User: The target is a DUF7837 domain-containing protein from Haloferacales.

Target sequence: MKLNDWMEGESHAPPSPLMTDSPPPLGHCPSCEREISAAWKLIEYDQADGDTGIFAECPSCEKVVKPE

Starting antibody Fv, each chain numbered sequentially: VH: EVQLLESGGGLVQPGGSLRLSCAASGFTFSDYSMSWVRQAPGKGLEWVSSIGSLFGLTYYADSVKGRFTISRDNSKNTLYLQMNSLRAEDTAVYYCARHGQSEEGGGIGLDVWGQGTTVTVSS VL: QAVLTQPASLSASPGASASLTCTLRSGFSVGDYGVYWYQQKPGSPPQYLLRYLDDSHKQQGSGVPSRFSGSKDASANAGILLISGLQSEDEADYYCMIRNASNIVFGGGTKLTVL

The predicted pose of the binder on its target:
Amino acid sequence: MKLNDWMEGESHAPPSPLMTDSPPPLGHCPSCEREISAAWKLIEYDQADGDTGIFAECPSCEKVVKPE
Amino acid sequence: EVQLLESGGGLVQPGGSLRLSCAASGFTFSDYSMSWVRQAPGKGLEWVSSIGSLFGLTYYADSVKGRFTISRDNSKNTLYLQMNSLRAEDTAVYYCARHGQSEEGGGIGLDVWGQGTTVTVSS
Amino acid sequence: QAVLTQPASLSASPGASASLTCTLRSGFSVGDYGVYWYQQKPGSPPQYLLRYLDDSHKQQGSGVPSRFSGSKDASANAGILLISGLQSEDEADYYCMIRNASNIVFGGGTKLTVL
């Protein structure tokens, strides 16, 4: 099984890319500021204000975070 | 002392089913993601399935999707693998393993492994 | 093509160093992944050795001697396990691993012989 196949086959509706080649990053780790790619997304959830929140893993800290 | 102990292996015919269990002790089981990893005789390690601690998300290798179901019972400190539609290529030692990525900050991969339980699928 | 490639075997003398490689397939960049290493002796489960992402994000497994260390060779797109001061008990199979949020991939393993 390929790691890339997971991202392509199992992601919830992917965000519109701002770049031509890849999905946009999710944001930055609030602890170490590492940019977090879409491959580390765990779950999307609806927030009370109607916006979508994201939980992801930071590949550096190996913690569950909300990218910022 | 952190310990994982697998059970439920055995001899089964192709098309049969088995349920593996992994009893955990020495740590707060509900805080940790868990995995099953198998090793066929004379072969390398192959990841089978994982289950998350926080959201209960489940993941499967392509080779087992639709046939195997991972689950956990946090009240019993037990991880399970339900294996259906077994094939000869599922023959392996099955290891239970803990992820070391909870609240500690800093990556420990599959940091604790059980002794394994043997599944043999043969006519 | 496998995601992670390890040489099937490697030999080195006691007291020398061994450098075990774990090469990522084209399309994966070793800089993006923590590389995990495991040791397995016959009849035993694997044991966690260490993780290496970079010099600021690395971890030694509990009780693992400091003569085991991780690094990367970016030009070869590879993770590296260095074992210095080889001892006879270091003879074992060694596996590398990478993961993301939803998948774990092991290399095929290297049998290290100390002779």
């Amino acid at each position: 099984m390929k790691l890339n196949d997971w991202m392509e086959g199992e992601s919830h509706a992917p965000p519109s890319p701002l770049m031509t080649d890849s999905p946009p990053p999710l944001g930055h780790c609030p602890s170490c500021e590492r940019e977090i790619s879409a491959a580390w997304k765990l779950i999307e959830y609806d927030q009370a204000d109607g916006d979508t929140g994201i939980f992801a893993e930071c590949p550096s800290c190996e913690k569950v975070v909300k990218p910022e | 002392e952190v310990q994982l102990l697998e059970s439920g292996g055995g001899l089964v015919q192709p098309g049969g089913s088995l349920r593996l269990s992994c009893a955990a002790s020495g740590f707060t089981f509900s805080d940790y993601s868990m995995s099953w990893v198998r090793q066929a005789p004379g072969k390398g390690l192959e990841w089978v399935s994982s289950i998350g601690s926080l959201f209960g998300l489940t993941y499967y290798a392509d080779s087992v999707k639709g046939r195997f179901t991972i689950s956990r019972d946090n009240s019993k400190n037990t991880l399970y693998l339900q294996m259906n539609s077994l094939r000869a290529e599922d023959t392996a030692v099955y290891y239970c393993a803990r992820h070391g990525q909870s609240e500690e900050g800093g990556g420990i991969g599959l940091d604790v492994w059980g002794q394994g339980t043997t599944v043999t699928v043969s006519s | 093509q496998a995601v992670l490639t390890q040489p099937a075997s490697l030999s080195a003398s006691p007291g020398a160093s061994a450098s075990l490689t774990c090469t990522l397939r084209s399309g994966f960049s070793v800089g993006d992944y923590g590389v995990y290493w495991y040791q397995q002796k016959p009849g035993s489960p694997p044991q966690y050795l260490l993780r290496y992402l970079d010099d600021s994000h690395k971890q030694q497994g509990s009780g693992v001697p400091s003569r085991f260390s991780g690094s990367k060779d970016a030009s070869a797109n590879a993770g590296i396990l260095l074992i210095s001061g080889l001892q006879s008990e270091d003879e074992a199979d060694y596996y590398c691993m990478i993961r993301n949020a939803s998948n774990i991939v092991f290399g095929g393993g290297t049998k290290l012989t100390v002779l």

Reply: All structures and changes in binding described here are predictions, not measurements.

User: Heavy G107, in CDR-H3, makes a backbone hydrogen bond to target E62. Predict the outcome of G107R on complex formation.

Reply: Complex formation is predicted to be favoured, and this variant becomes the parent, the design that substitutions build on. The arginine forms a salt bridge with target E57 while bonding backbone to backbone with E62. The pose shifts, and light D32 gains a salt bridge and a hydrogen bond with target R34. A larger polar side chain probably suits this acidic patch.

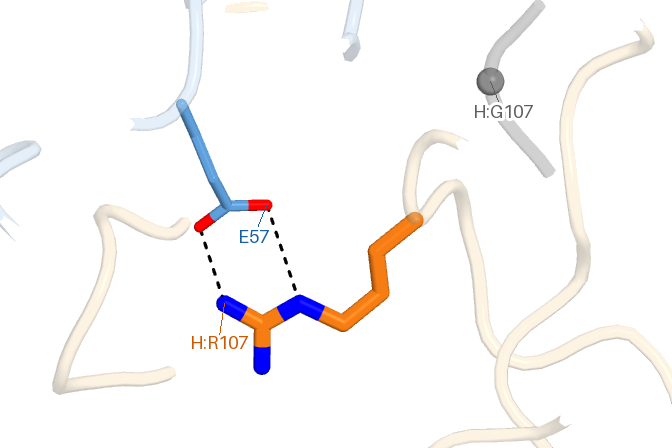
Heavy G107R near target E57, with the old residue gray, the new one orange and the target's residues blue. In every panel, a dashed line is a polar contact in that particular model; the text goes by what most predictions agree on, which may be fewer bonds.

User: Next door, heavy G106 shares a backbone hydrogen bond with target E62. Is G106Q likely to be harmful to binding?

Reply: Yes, it is predicted to be harmful, so the parent stays. Glutamine bonds to the backbone of target C61 and rests against K63, but the E62 bond goes. As the binder moves, heavy E104 leaves target K63 and light D32 loses its hydrogen bond to target R34. The loop may need glycine's flexibility here.

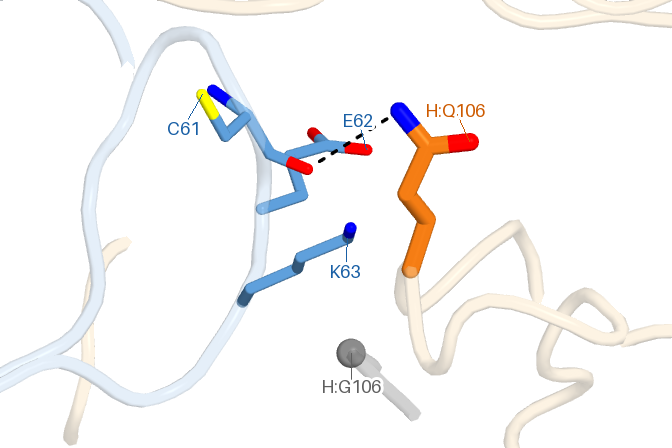
Heavy G106Q with target C61, E62 and K63.

User: Heavy R107 holds target E57 by a salt bridge and E62 through the backbone. Choose one label for R107A: beneficial, detrimental or neutral.

Reply: Detrimental, by prediction, so arginine is kept. Alanine only grazes target E57 and makes neither bond, and in the altered pose heavy L57 comes off target L42. A methyl group seems to offer too little to this charged surface.

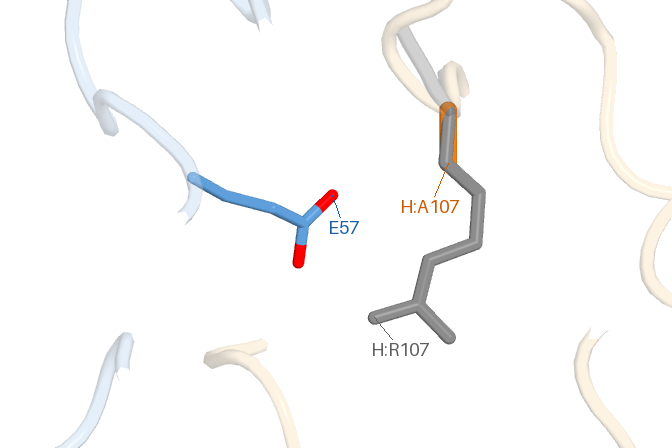
Heavy R107A with target E57.

User: Light R51, in the framework, lies against target E62 and forms a salt bridge with it. Thinking about R51N. Worth it?

Reply: Probably not; binding is predicted to fall, and R51 stays. Asparagine finds no lasting contact, and the pose changes at the cost of both links between light D32 and target R34. Holding target E62 from here likely takes arginine's reach and charge.

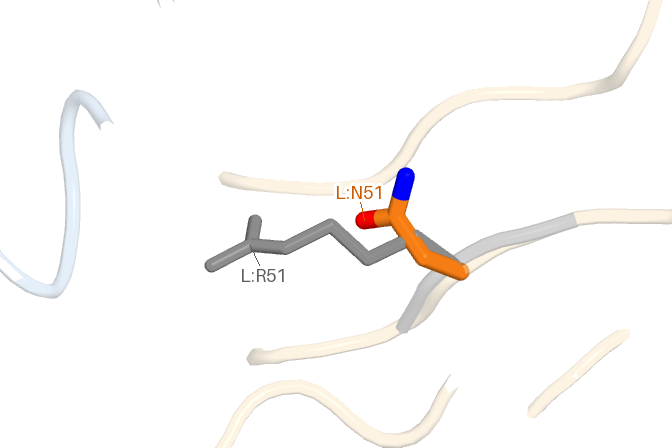
Light R51N, with no target residue near enough to draw.

User: Light G31, in CDR-L1, just brushes target R34. Where does G31Q stand relative to the parent?

Reply: Level with it in predicted binding, so it is not carried forward. Glutamine also only skims target R34, which suggests that the added side chain finds nothing useful to do.

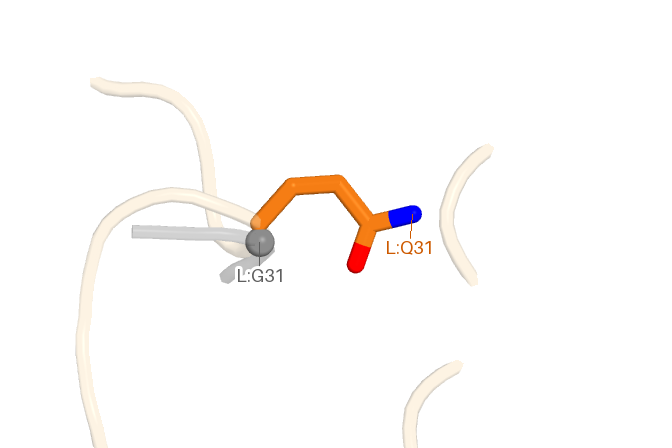
Light G31Q, with no target residue in drawing range.

User: Light L53, in CDR-L2, sits against target S60. Is L53F an upgrade over the parent?

Reply: Yes, a large predicted upgrade, and it becomes the new parent. The ring covers target R34 and P59 as well as S60. The binder resettles: light R51 bonds to the backbone of target S60, light H57 meets target C61, and light R99 adds a salt bridge to target E62. Hydrogen bonds from heavy G106 to target E62 and from light D32 to target R34 are lost. The broad aromatic face probably seats this target loop more snugly against the light chain.

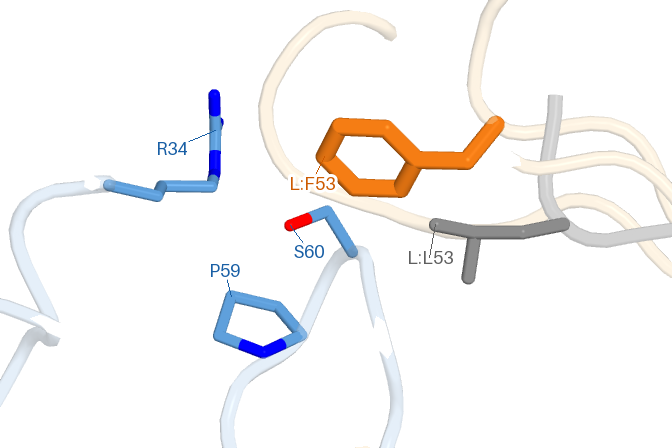
Light L53F with target R34, P59 and S60.

User: In this parent, heavy R107 has just its salt bridge to target E57. What does R107H do to complex formation?

Reply: It is predicted to leave complex formation about the same, so arginine remains. In a shifted pose, histidine trades the salt bridge for a backbone hydrogen bond with target E62. The bridge therefore looks replaceable, perhaps because the other bond compensates.

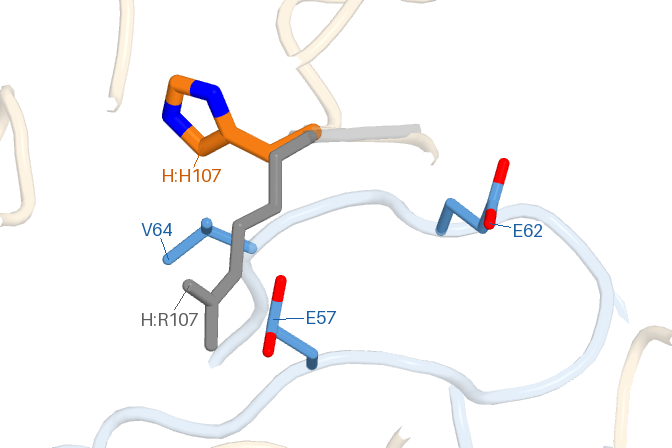
Heavy R107H with target E57, E62 and V64.

User: Is heavy R107K, replacing that same partner of target E57, likely to harm binding?

Reply: No, it is expected to be neutral, and the parent is unchanged. Lysine keeps the salt bridge although the pose moves. Arginine, lysine and histidine all serve where glycine and alanine fare worse, suggesting a preference for a sizeable polar or basic side chain.

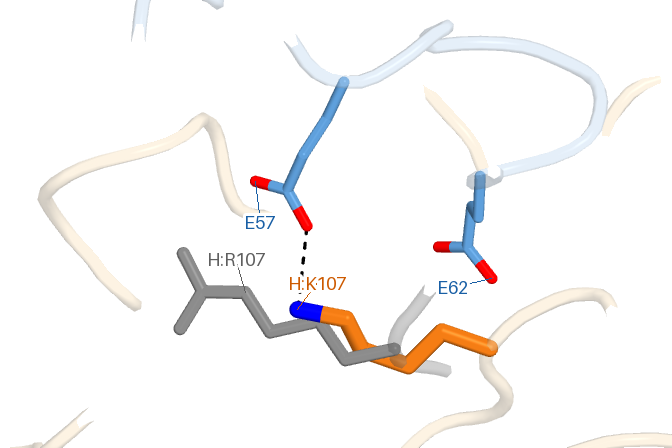
Heavy R107K with target E57 and E62.

User: Heavy I108, also in CDR-H3, leans on target E62. Is I108T beneficial, detrimental or neutral?

Reply: Beneficial in the predictions, and it joins the parent. Threonine hydrogen-bonds to target E62. With the accompanying shift, heavy S102 also meets that glutamate, and heavy E103 lies against target K63 and forms a salt bridge. A hydroxyl is likely a better neighbour for a carboxylate than a purely hydrocarbon side chain.

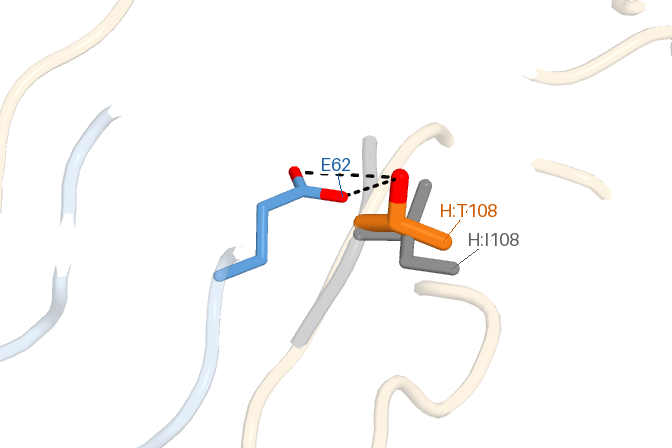
Heavy I108T with target E62.

User: Light A101, in CDR-L3, touches target W40 and bonds backbone to backbone with target A39. Is A101K worth making?

Reply: Probably not; binding is predicted to fall sharply, so alanine stays. Lysine contacts target W40 and K41 and bonds to the K41 backbone, but the A39 bond disappears and light Y33 parts from target W40. The longer side chain may prevent the two backbones from approaching closely.

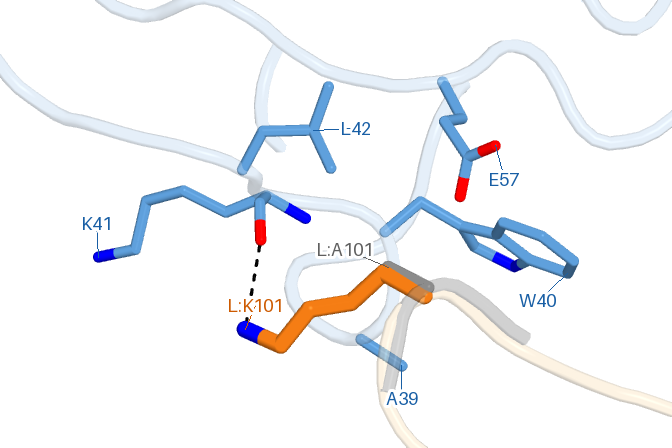
Light A101K with target A39, W40, K41, L42 and E57.

User: Light G27, in CDR-L1, has no consistent contact with the target. Where does G27D stand against the parent?

Reply: About level in modelled binding, and it is not kept. The pose shifts, but aspartate makes only glancing contact with target K2, probably too little for the opposite charges to matter.

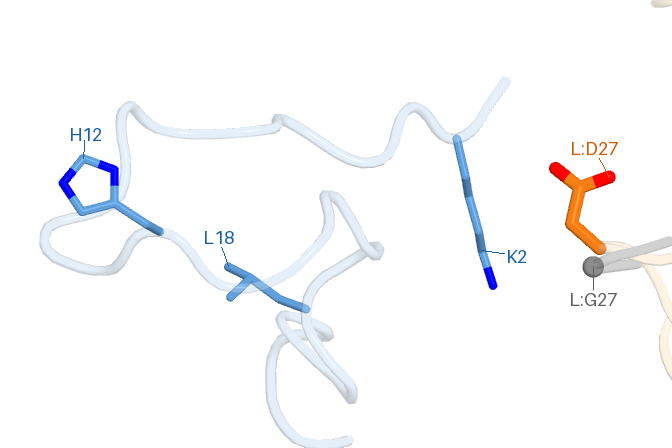
Light G27D with target K2, H12 and L18.

User: Heavy S102, in CDR-H3, rests on target E62 and hydrogen-bonds to its backbone. Is S102R an upgrade?

Reply: No, this step is predicted to be a sideways move, so serine stays. Arginine still lies against target E62, with a salt bridge in place of the backbone bond. The two interactions may be of similar worth here.

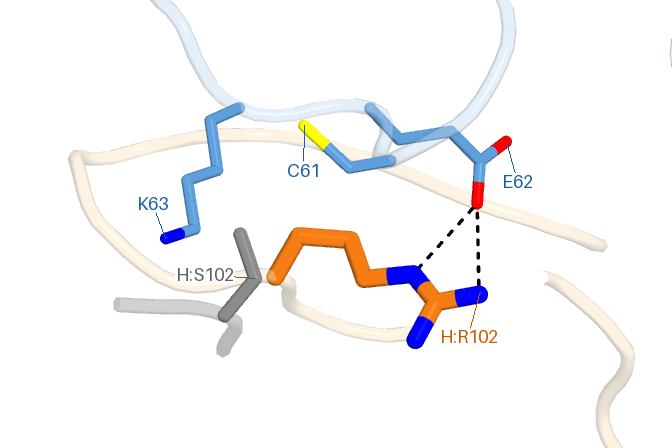
Heavy S102R with target C61, E62 and K63.

User: Back to light A101, with its backbone bond to target A39 and its contact with W40. Predict the effect of A101N on complex formation.

Reply: Complex formation is predicted to be strongly disfavoured, and the substitution is dropped. Asparagine keeps target W40 and bonds to the K41 backbone, but loses A39, while the shifted pose separates light Y33 from target W6. Two chemically different replacements break the same bond, which points to size as the likely problem.

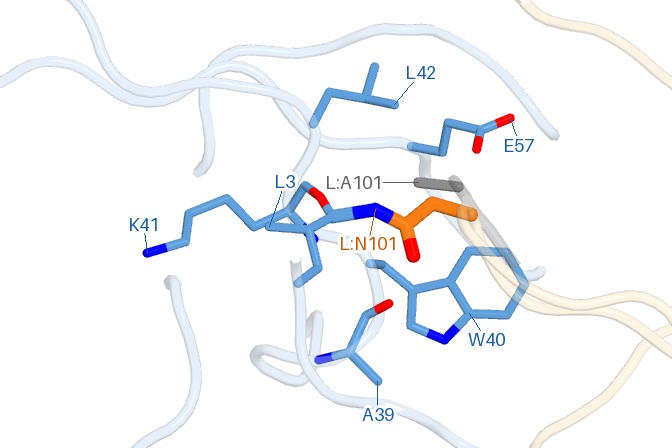
Light A101N with target residues including A39, W40 and K41.

User: Light R99, in CDR-L3, forms salt bridges with target E57 and E62. Is R99V likely to be harmful?

Reply: Yes, the predicted harm is large, so arginine is retained. Valine loses both bridges and scarcely reaches target W40. In the rearranged complex, heavy R107 and T108 add contacts with target E57 and E62 respectively, but heavy S102 no longer rests on target E62 and heavy E103 loses target K63. One positive side chain spanning both glutamates appears to be a central anchor.

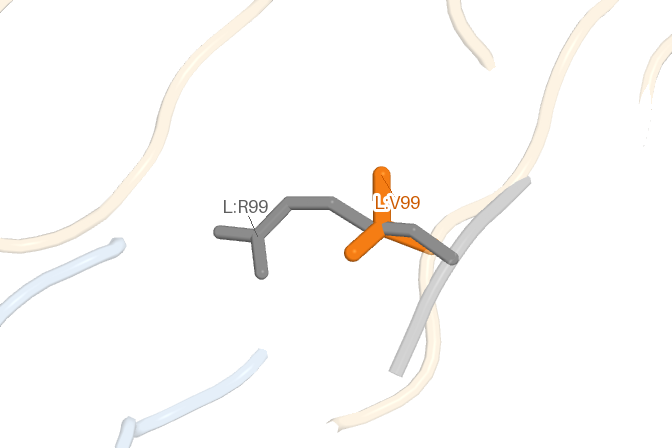
Light R99V, with no target residue close enough to show.

User: Light H57, in CDR-L2, lies against target S60 and C61. Which label fits H57Y: beneficial, detrimental or neutral?

Reply: Neutral, as computed, and the parent stands. Tyrosine keeps both contacts and adds target C32. Either ring seems to cover this spot adequately.

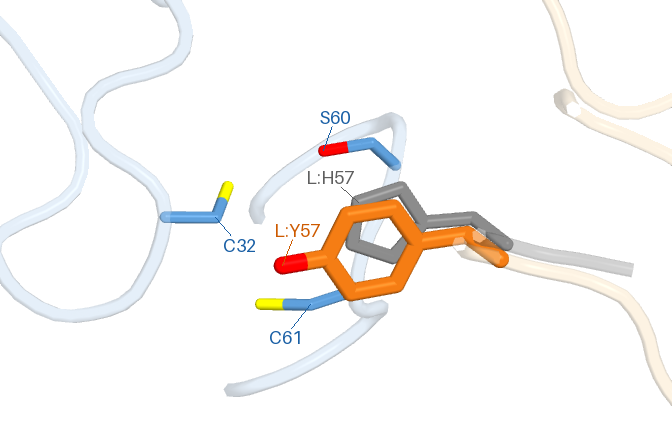
Light H57Y with target C32, S60 and C61.

User: Light F28, in CDR-L1, nestles against the target's helical L3 and W6. Thinking about F28Y. Worth it?

Reply: Not for binding; little change is expected, so phenylalanine stays. Tyrosine has no stable contact, and as the pose moves, light Y33, I98 and N103 all lose target W6. The contacts do not explain the even result, unless this patch contributes little.

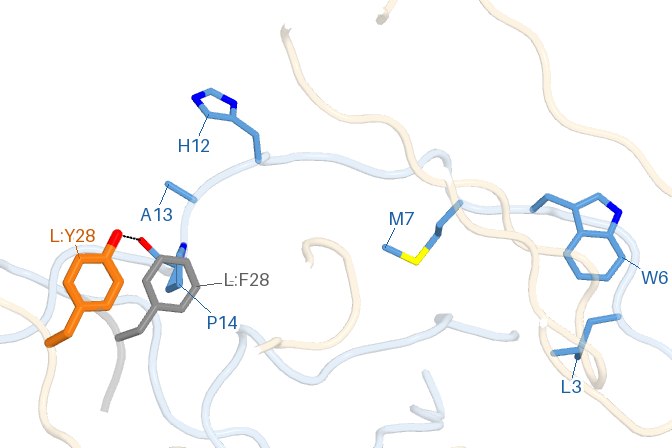
Light F28Y with target residues including L3, W6 and M7.

User: Light Y33, in the same loop, touches target W6 and W40. Where does Y33E stand relative to the parent?

Reply: Level with it, by prediction, and it is not adopted. Glutamate makes no persistent contact. In the new pose, light I98 leaves target W6 while light R99 gains target W40. That gain may offset the losses, or the tyrosine may add little to begin with.

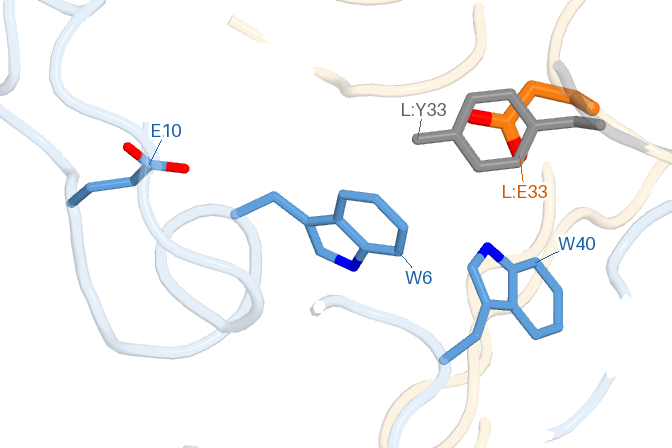
Light Y33E with target W6, E10 and W40.

User: Which design is best overall?

Reply: The one carrying heavy G107R/I108T and light L53F. It is predicted to bind far better than the start, and its interface is modelled with confidence.

Final sequence: VH: EVQLLESGGGLVQPGGSLRLSCAASGFTFSDYSMSWVRQAPGKGLEWVSSIGSLFGLTYYADSVKGRFTISRDNSKNTLYLQMNSLRAEDTAVYYCARHGQSEEGGRTGLDVWGQGTTVTVSS VL: QAVLTQPASLSASPGASASLTCTLRSGFSVGDYGVYWYQQKPGSPPQYLLRYFDDSHKQQGSGVPSRFSGSKDASANAGILLISGLQSEDEADYYCMIRNASNIVFGGGTKLTVL

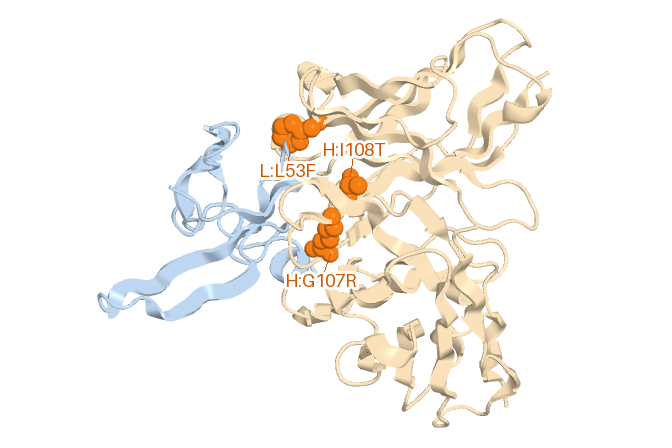
The whole final complex, with the target pale blue, the binder pale orange and the side chains that differ from the start as orange spheres.

User: What does this target want from a binder?

Reply: The predictions favour positive charges and hydrogen-bond donors around target E57 and E62. That means arginine at light 99 and light 51, a hydroxyl-bearing threonine at heavy 108, and arginine, lysine or histidine at heavy 107. They also strongly favour an aromatic ring at light 53, against target R34, P59 and S60. Heavy L54, F55 and L57 together cover a hydrophobic patch of target L42, I43, F55 and V64, though no step tests them.

The predictions argue against short, uncharged replacements for the arginines and against enlarging light A101 or heavy G106, where new contacts come with poorer computed binding. Substitutions in CDR-L1 make little predicted difference, even when contacts with target W6 vanish, and neither an extra arginine at heavy 102 nor a tyrosine at light 57 is expected to help.